Nanobody recognition of an ApeI dehydratase-like domain

A lone tryptophan sits at the end of a helix, with lysines close on either side, in the ApeI dehydratase-like domain-containing protein from Desulfobacterales. This helix and a stretch near the target's N-terminus formed the site for a designed nanobody. Nothing was measured in a laboratory: all structures and substitution effects were computed predictions.

Target sequence: MQEINKSMYDLSESPEGNITARFIFPPDFSGFKGHFPGRPVLPGVCKIQAVIAMIEKWHKKNVCLMEISMAKFFAPVCDNQEIIISSGKLDKVSDGTKIRASVTSGGKKIAELQLKLSVR

Starting nanobody: QVQLVESGGGVVQTGDSLMLSCTVSGHRRGYFYIGWFRQTPRKQREFVAAIENLDDETIYGNSVKGRFTVSRDNAKNMVYLRMNSLKPEDTAVYFCAVARRVTDDPDDEEEYDYWGQGTQVTVSS

In silico complex, binder last:
Amino acid sequence: MQEINKSMYDLSESPEGNITARFIFPPDFSGFKGHFPGRPVLPGVCKIQAVIAMIEKWHKKNVCLMEISMAKFFAPVCDNQEIIISSGKLDKVSDGTKIRASVTSGGKKIAELQLKLSVR
Amino acid sequence: QVQLVESGGGVVQTGDSLMLSCTVSGHRRGYFYIGWFRQTPRKQREFVAAIENLDDETIYGNSVKGRFTVSRDNAKNMVYLRMNSLKPEDTAVYFCAVARRVTDDPDDEEEYDYWGQGTQVTVSS
């Protein structure tokens, strides 16, 4: 059972054709363990994992992360804080698709990502 | 913000067929499952069926498998429950519900955020 999926809500397609979902990570989410005592902060790797999980669920395909071409993190994410993830779709003809993704909360930037993903 | 209205309930005989409808409306949010549950007078809600929003994959409760079919019409924002070979034990109030969260447990009523008011189905001997 994939723990990140339990934090994913409102999976849908935006008018621009992007995949979008809301995420809320509860205090007992395993990614908060040791990060940090008394102040839960979602690790940057968990934001990348959330993008991948969203893409996998949308396409119903297993996805391999080939490359992190760019990752910019602007603000922390705490437990119970709602974030919105938006990303491009996998290319139907490509193995090794470049995907841009954004993470926002309350209209403010949390992260910007560029990932190279392949099916399998 | 999502509103669910069931219709199509009534009184039928054992062996009859009946089709329930659920109109899904309200503020646009994504959802992962639309489910049907039923409740008898003894106040235990039972999972009946669910349909996944992304690709119409369906899941059925054991007591209705092979007799009931869930489907939907996105153009009309409608979800349907076709009930064949009805039995007296199918007598219940039927509810449709929406789950916003991605889940592997569409049969768990706690996964569902919005519920309709229900429609009565009564199956006579």

Residues are numbered sequentially along each chain, not by an antibody scheme. In the starting model, the binder's CDR2 loop placed L54 against the target's tryptophan, W58, while E52, D55 and E57 formed salt bridges with target K60. Binder residues R100, R101 and V102, in CDR3, lay along the target's N-terminal stretch. Each variant was made from, and compared with, the best design so far, called the working design.

The pair R29S in CDR1 and R101S in CDR3 greatly reduced predicted binding. R101 had rested against target Y9 and hydrogen-bonded to the backbone of target K6, whereas R29 had no consistent contact. The variant could not be placed confidently on the target. The loss of R101 seemed the likelier cause, although the two changes were not separated.

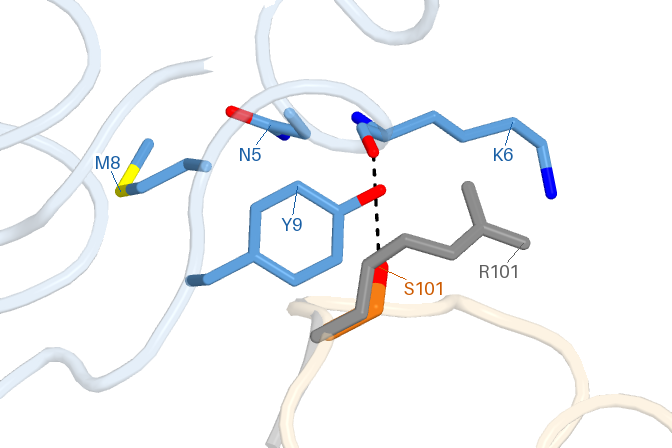
R101S is shown with the old side chain in gray, the new one in orange, and target N5, K6, M8 and Y9 in blue. The close-ups each come from a single predicted structure, whose polar contacts are dashed; some don't hold up in repeat predictions, and the text doesn't count them.

V102I, in CDR3, was predicted to be harmful. The valine had nestled among target N5, M8 and K57, with a main-chain hydrogen bond to M8. Isoleucine kept all of this and also reached target L11. The added contact brought no benefit, suggesting that the space suited the smaller side chain.

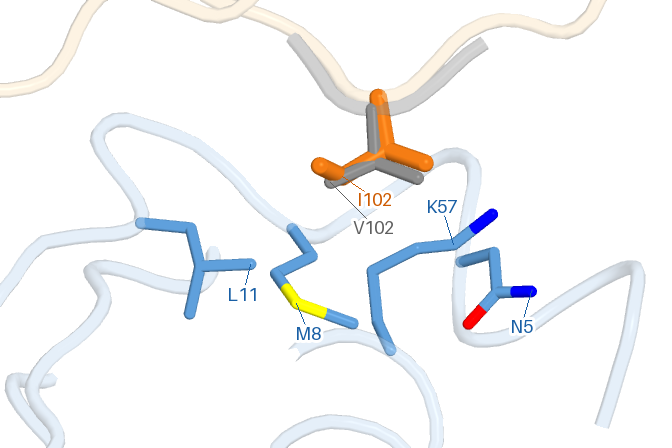
V102I is shown among target N5, M8, L11 and K57.

With R100S and V102W together in CDR3, the modelled interface deteriorated severely. R100 had held target D10 through both a salt bridge and a backbone hydrogen bond, and no reliable pose remained. Serine cannot form that charge pair, and tryptophan may have been too large for the valine's space, so either could have been responsible.

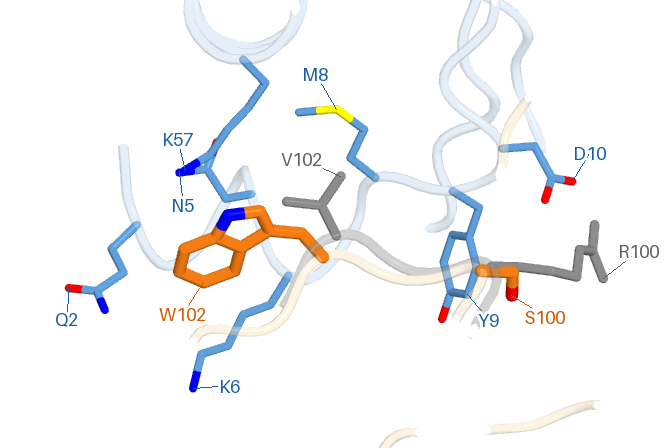
V102W and R100S appear with target residues including N5, M8, D10 and K57.

Combining Y31E in CDR1 with D55N in CDR2 was predicted to be strongly deleterious. Y31 had only grazed target L11, while D55 had been paired with target K60. The variant exchanged an aromatic ring for an acid and neutralized a salt-bridge partner, but without a dependable pose the damage could not be traced to either.

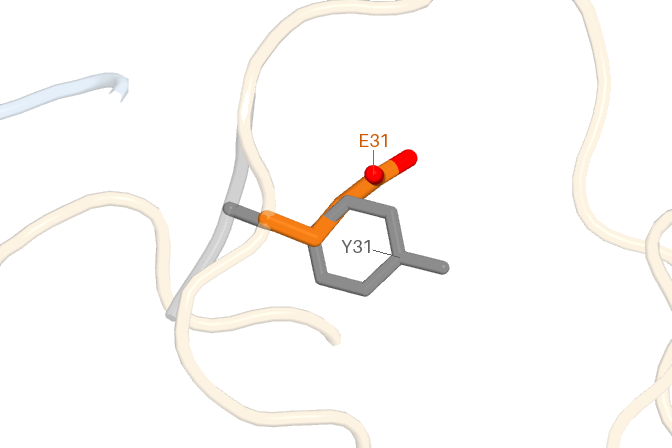
Y31E is shown with no target residue near enough to draw.

E52Q, in CDR2, improved predicted binding and entered the working design. Glutamate had formed a salt bridge with target K60, whereas glutamine made no lasting contact, and elsewhere binder R100 gained packing against target D10. With binder D55 and E57 also nearby, the acid may have been surplus, crowding negative charge around one lysine.

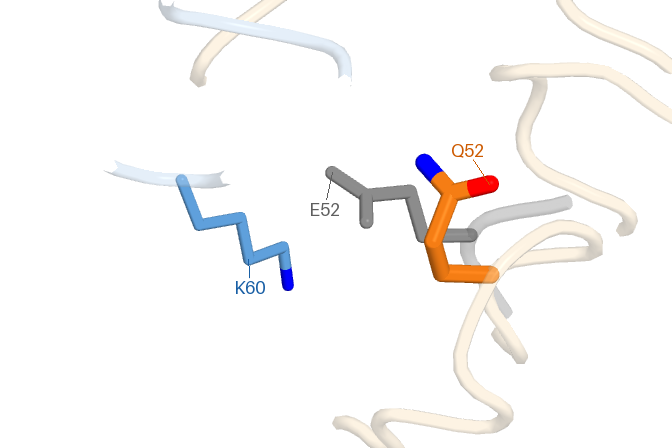
E52Q is shown beside target K60.

R101K, in CDR3, was predicted to be neutral, and the arginine stayed. Lysine preserved the packing against target Y9 and also lay against target K6. Both side chains offer a long hydrocarbon stem with a positive tip, which plausibly let either sit along the tyrosine ring.

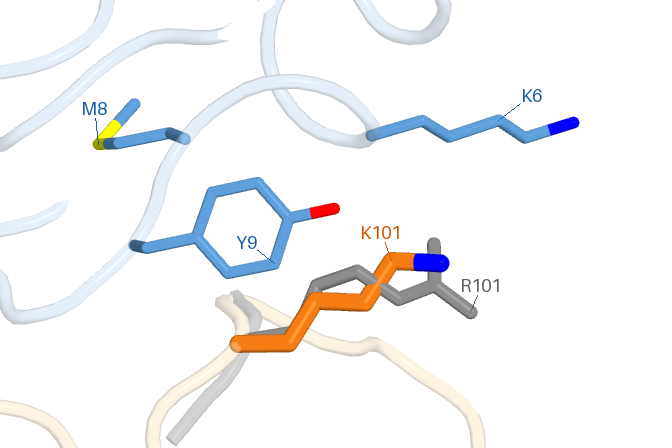
R101K appears with target K6, M8 and Y9.

The CDR1 substitutions R28P and I34L reduced predicted binding. R28 had hydrogen-bonded to the backbone of target E13 and touched target P15. Proline did neither, and position 34 had no regular contact before or after. The binder shifted, gaining contacts through Q52 and L54 but losing the bonds from R29 to target E13 and from Y31 to target L11. The CDR2 gains apparently could not offset the loosening of CDR1.

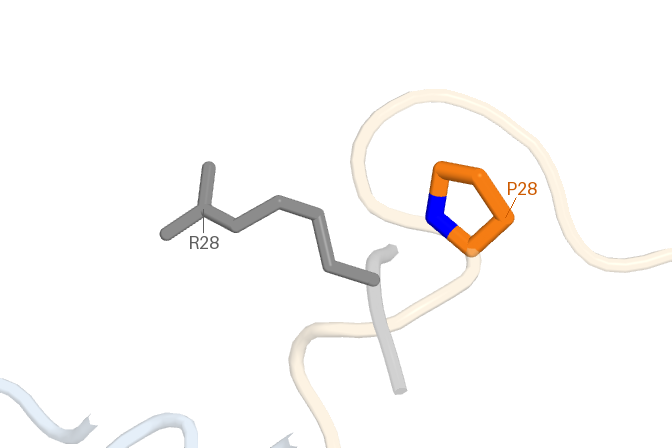
R28P is shown with the old binder laid onto the new pose and no target residue in range.

Predicted binding was sharply reduced by R28K in CDR1 together with R100N in CDR3. K28 merely brushed target S12, giving up the arginine's hold on target E13 and P15. N100 kept the backbone hydrogen bond to target D10 but lost the salt bridge and packing. Side-chain contacts therefore seemed to matter at one or both positions.

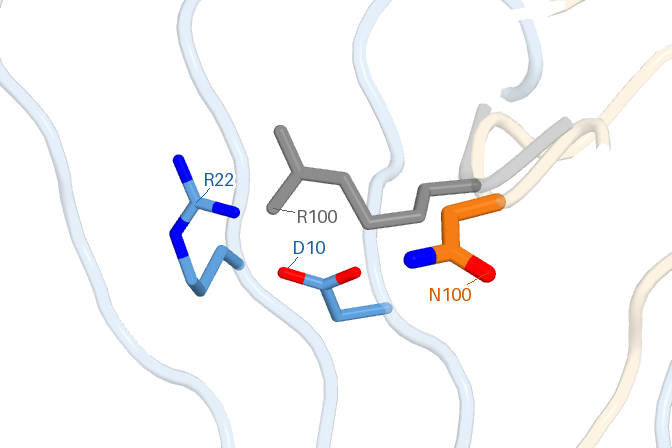
R100N is shown with target D10 and R22.

R28V with R29E, both in CDR1, was predicted to be deleterious. Valine lost the contacts of R28. R29 had engaged target E13 through backbone and charge, whereas E29 paired with target R22 and came near the like-charged target D10. Binder Y31 also lost its hold on target L11 and K57, despite new contacts from F32 and Q52. The charge reversal may have drawn the loop out of register.

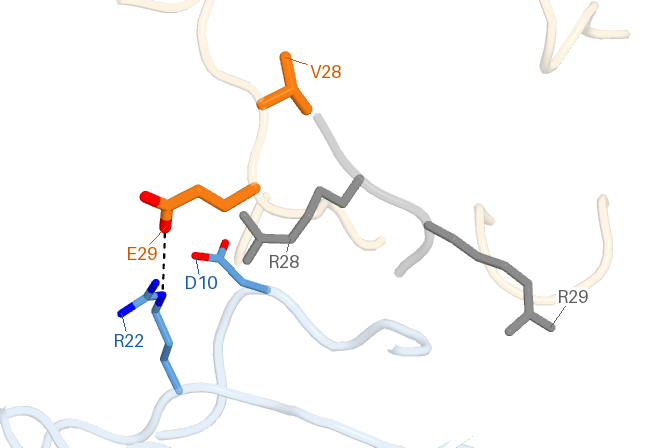
R29E and R28V appear with target D10 and R22, the old binder laid onto the new pose.

Y31Q alone, in CDR1, made the modelled interface deteriorate drastically. The tyrosine had packed against target L11 and K57 while its backbone hydrogen-bonded to L11, and the glutamine variant had no trustworthy placement. A broad ring can cover a leucine and the stem of a lysine, a role that the smaller, polar amide probably could not fill.

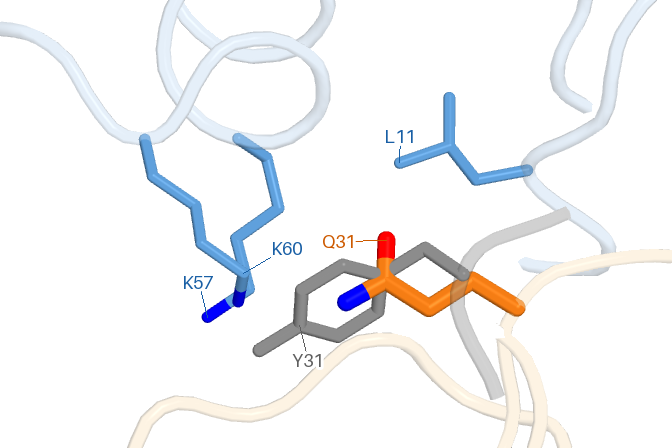
Y31Q is shown with target L11, K57 and K60.

The neighbouring CDR1 substitutions G30I and Y31R were predicted to be harmful. Glycine had lightly touched target L11, S12 and W58, whereas isoleucine pressed against target D10 and S12. R31 kept the contacts with target L11, lay against target W58 and hydrogen-bonded to the helix backbone, but approached the positive target K60. Arginine's long stem may have partly replaced the ring, with the cost coming from repulsion or from bulk at position 30.

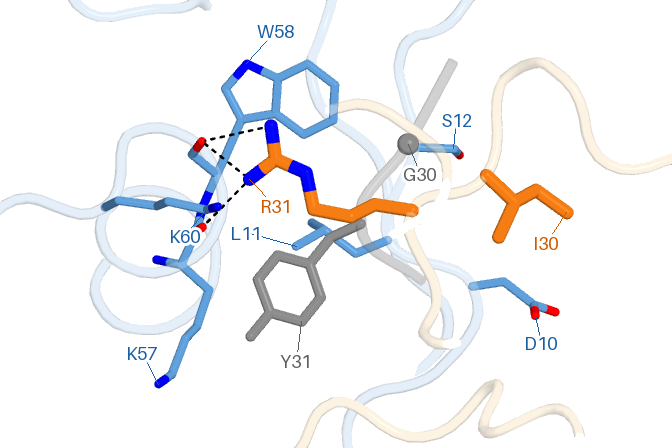
Y31R and G30I appear with target D10, L11, S12, K57, W58 and K60.

The modelled interface improved with D55Y in CDR2, which was carried forward. In place of the salt bridge to target K60, tyrosine packed against that lysine and hydrogen-bonded to the backbone of target W58. An exposed charge pair competes with water, so covering the lysine with a ring may have been worth more.

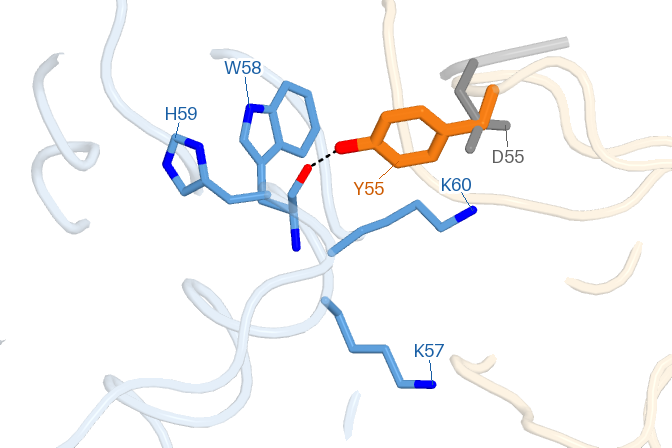
D55Y is shown with target K57, W58, H59 and K60.

R28Y in CDR1 with L54M in CDR2 was predicted to be very harmful. Methionine still met target W58, as leucine had, but Y28 lost the arginine's light contacts around target S12 to P15. The binder moved, breaking the bonds from R29 to target E13 and from Y31 to target L11. These losses pointed toward position 28, without clearing the methionine.

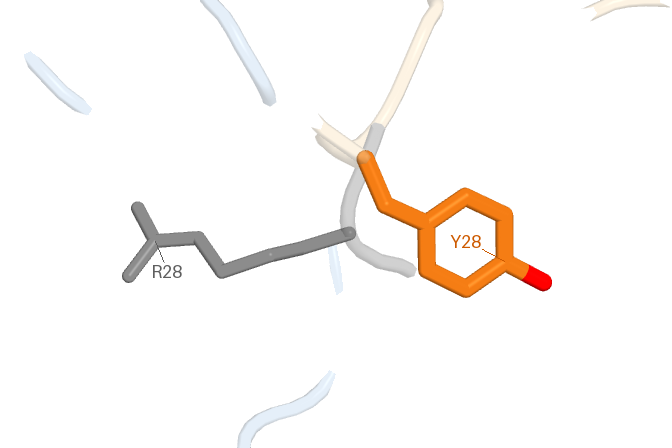
R28Y is shown with the old binder laid onto the new pose and no target residue close by.

I34V in CDR1 and A99L in CDR3 were jointly predicted to be beneficial, and both were kept. Neither position had a persistent target contact before or after. Binder Y55 even lost its hydrogen bond to target W58, and binder D104 its salt bridge to target K57. The contacts did not explain the gain, though altered packing beneath the loops was a possibility.

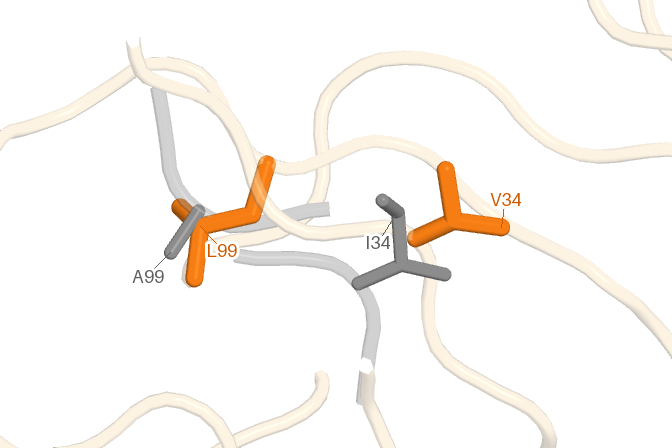
I34V and A99L are shown with no target residue within drawing distance.

Introducing R28F in CDR1 and R100E in CDR3 greatly reduced predicted binding. R28 had hydrogen-bonded to target S12 and E13, which a phenylalanine side chain cannot do, and glutamate would face target D10 with a like charge where R100 had formed a salt bridge. Either mismatch could account for the absence of a credible pose.

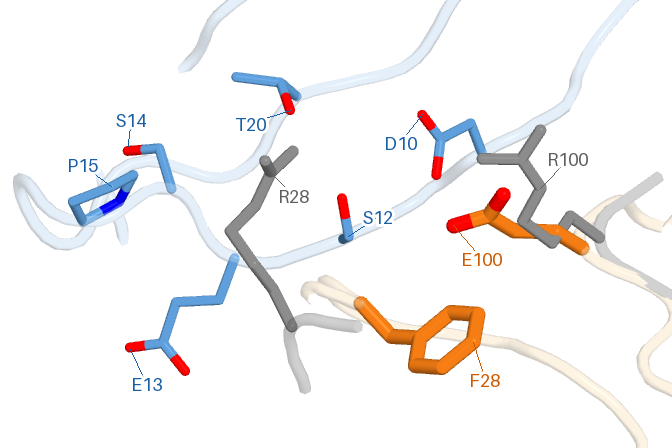
R28F and R100E, laid onto the earlier design's pose, appear with target D10, S12 to P15, and T20.

Y33W in CDR1 with N53S in CDR2 improved predicted binding, and the pair joined the working design. Neither the old nor the new residues engaged the target steadily, so the contacts offered no explanation, and neither substitution could be credited alone.

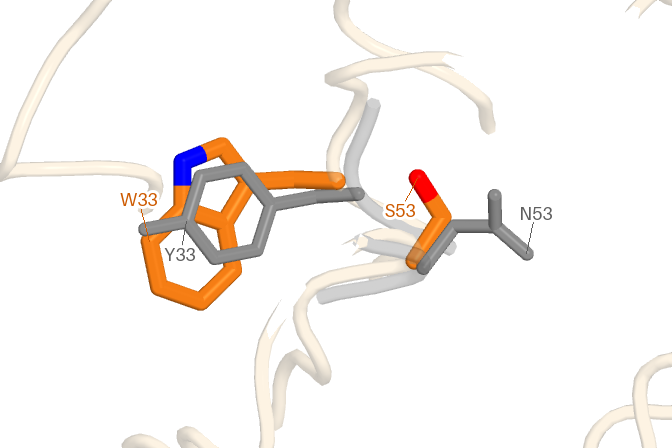
Y33W and N53S are shown with no target residue near enough to include.

Y31G, in CDR1, was predicted to be highly deleterious. It removed the ring that had lain against target L11 and K57, and the binder's placement became uncertain. Glycine could in principle still make the backbone hydrogen bond, so the result suggested that the side chain's packing, or its restraint of the loop, was needed.

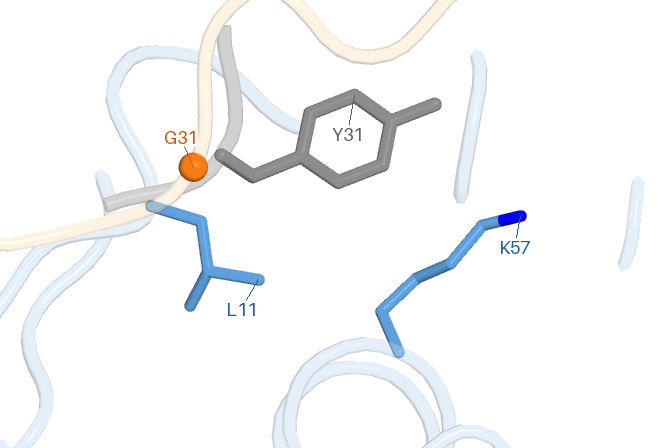
Y31G, laid onto the earlier design's pose, is shown with target L11 and K57.

With G30L in CDR1, the modelled interface deteriorated markedly. Where glycine had only skimmed the surface, leucine pushed against target D10 and S12. Binder R28 lost its hydrogen bond to target S12, although Y55 and V102 gained contacts. A bulky side chain here probably disturbed the loop's close fit, consistent with the earlier variant containing G30I.

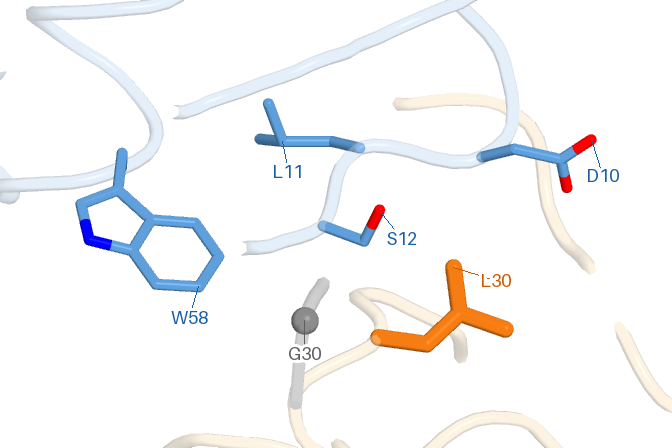
G30L is shown with target D10, L11, S12 and W58.

The best design overall carried Y33W, I34V, E52Q, N53S, D55Y and A99L. Its predicted binding was greatly improved over the start, and its interface was modelled with confidence.

Final nanobody: QVQLVESGGGVVQTGDSLMLSCTVSGHRRGYFWVGWFRQTPRKQREFVAAIQSLYDETIYGNSVKGRFTVSRDNAKNMVYLRMNSLKPEDTAVYFCAVLRRVTDDPDDEEEYDYWGQGTQVTVSS

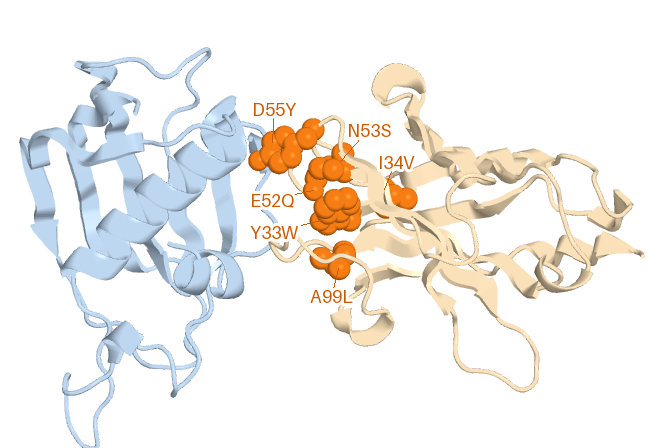
The whole final complex is shown with the target in pale blue, the binder in pale orange, and side chains that differ from the start as orange spheres.

The predictions favored a binder whose CDR1 and CDR3 backbones paired with the target's N-terminal stretch: binder V102 with target M8, R100 with D10, Y31 with L11, and R29 with E13. Single substitutions supported glycine at binder position 30, tyrosine at 31, a compact valine at 102, and either arginine or lysine at 101. Arginines also appeared preferable at 28, for hydrogen bonds to target S12 and E13, and at 29 and 100, for salt bridges to target E13 and D10, though these were only ever changed alongside another residue.

Near the helix, the favored binder had leucine at 54 against target W58, aspartate at 104 opposite target K57, neutral glutamine at 52, and tyrosine at 55 covering target K57 and K60. Paired changes outside the contact surface also helped. The predictions argued against adding bulk at 30 or 102, removing the ring at 31, pulling CDR1 out of its backbone pairing, and surrounding target K60 with acids.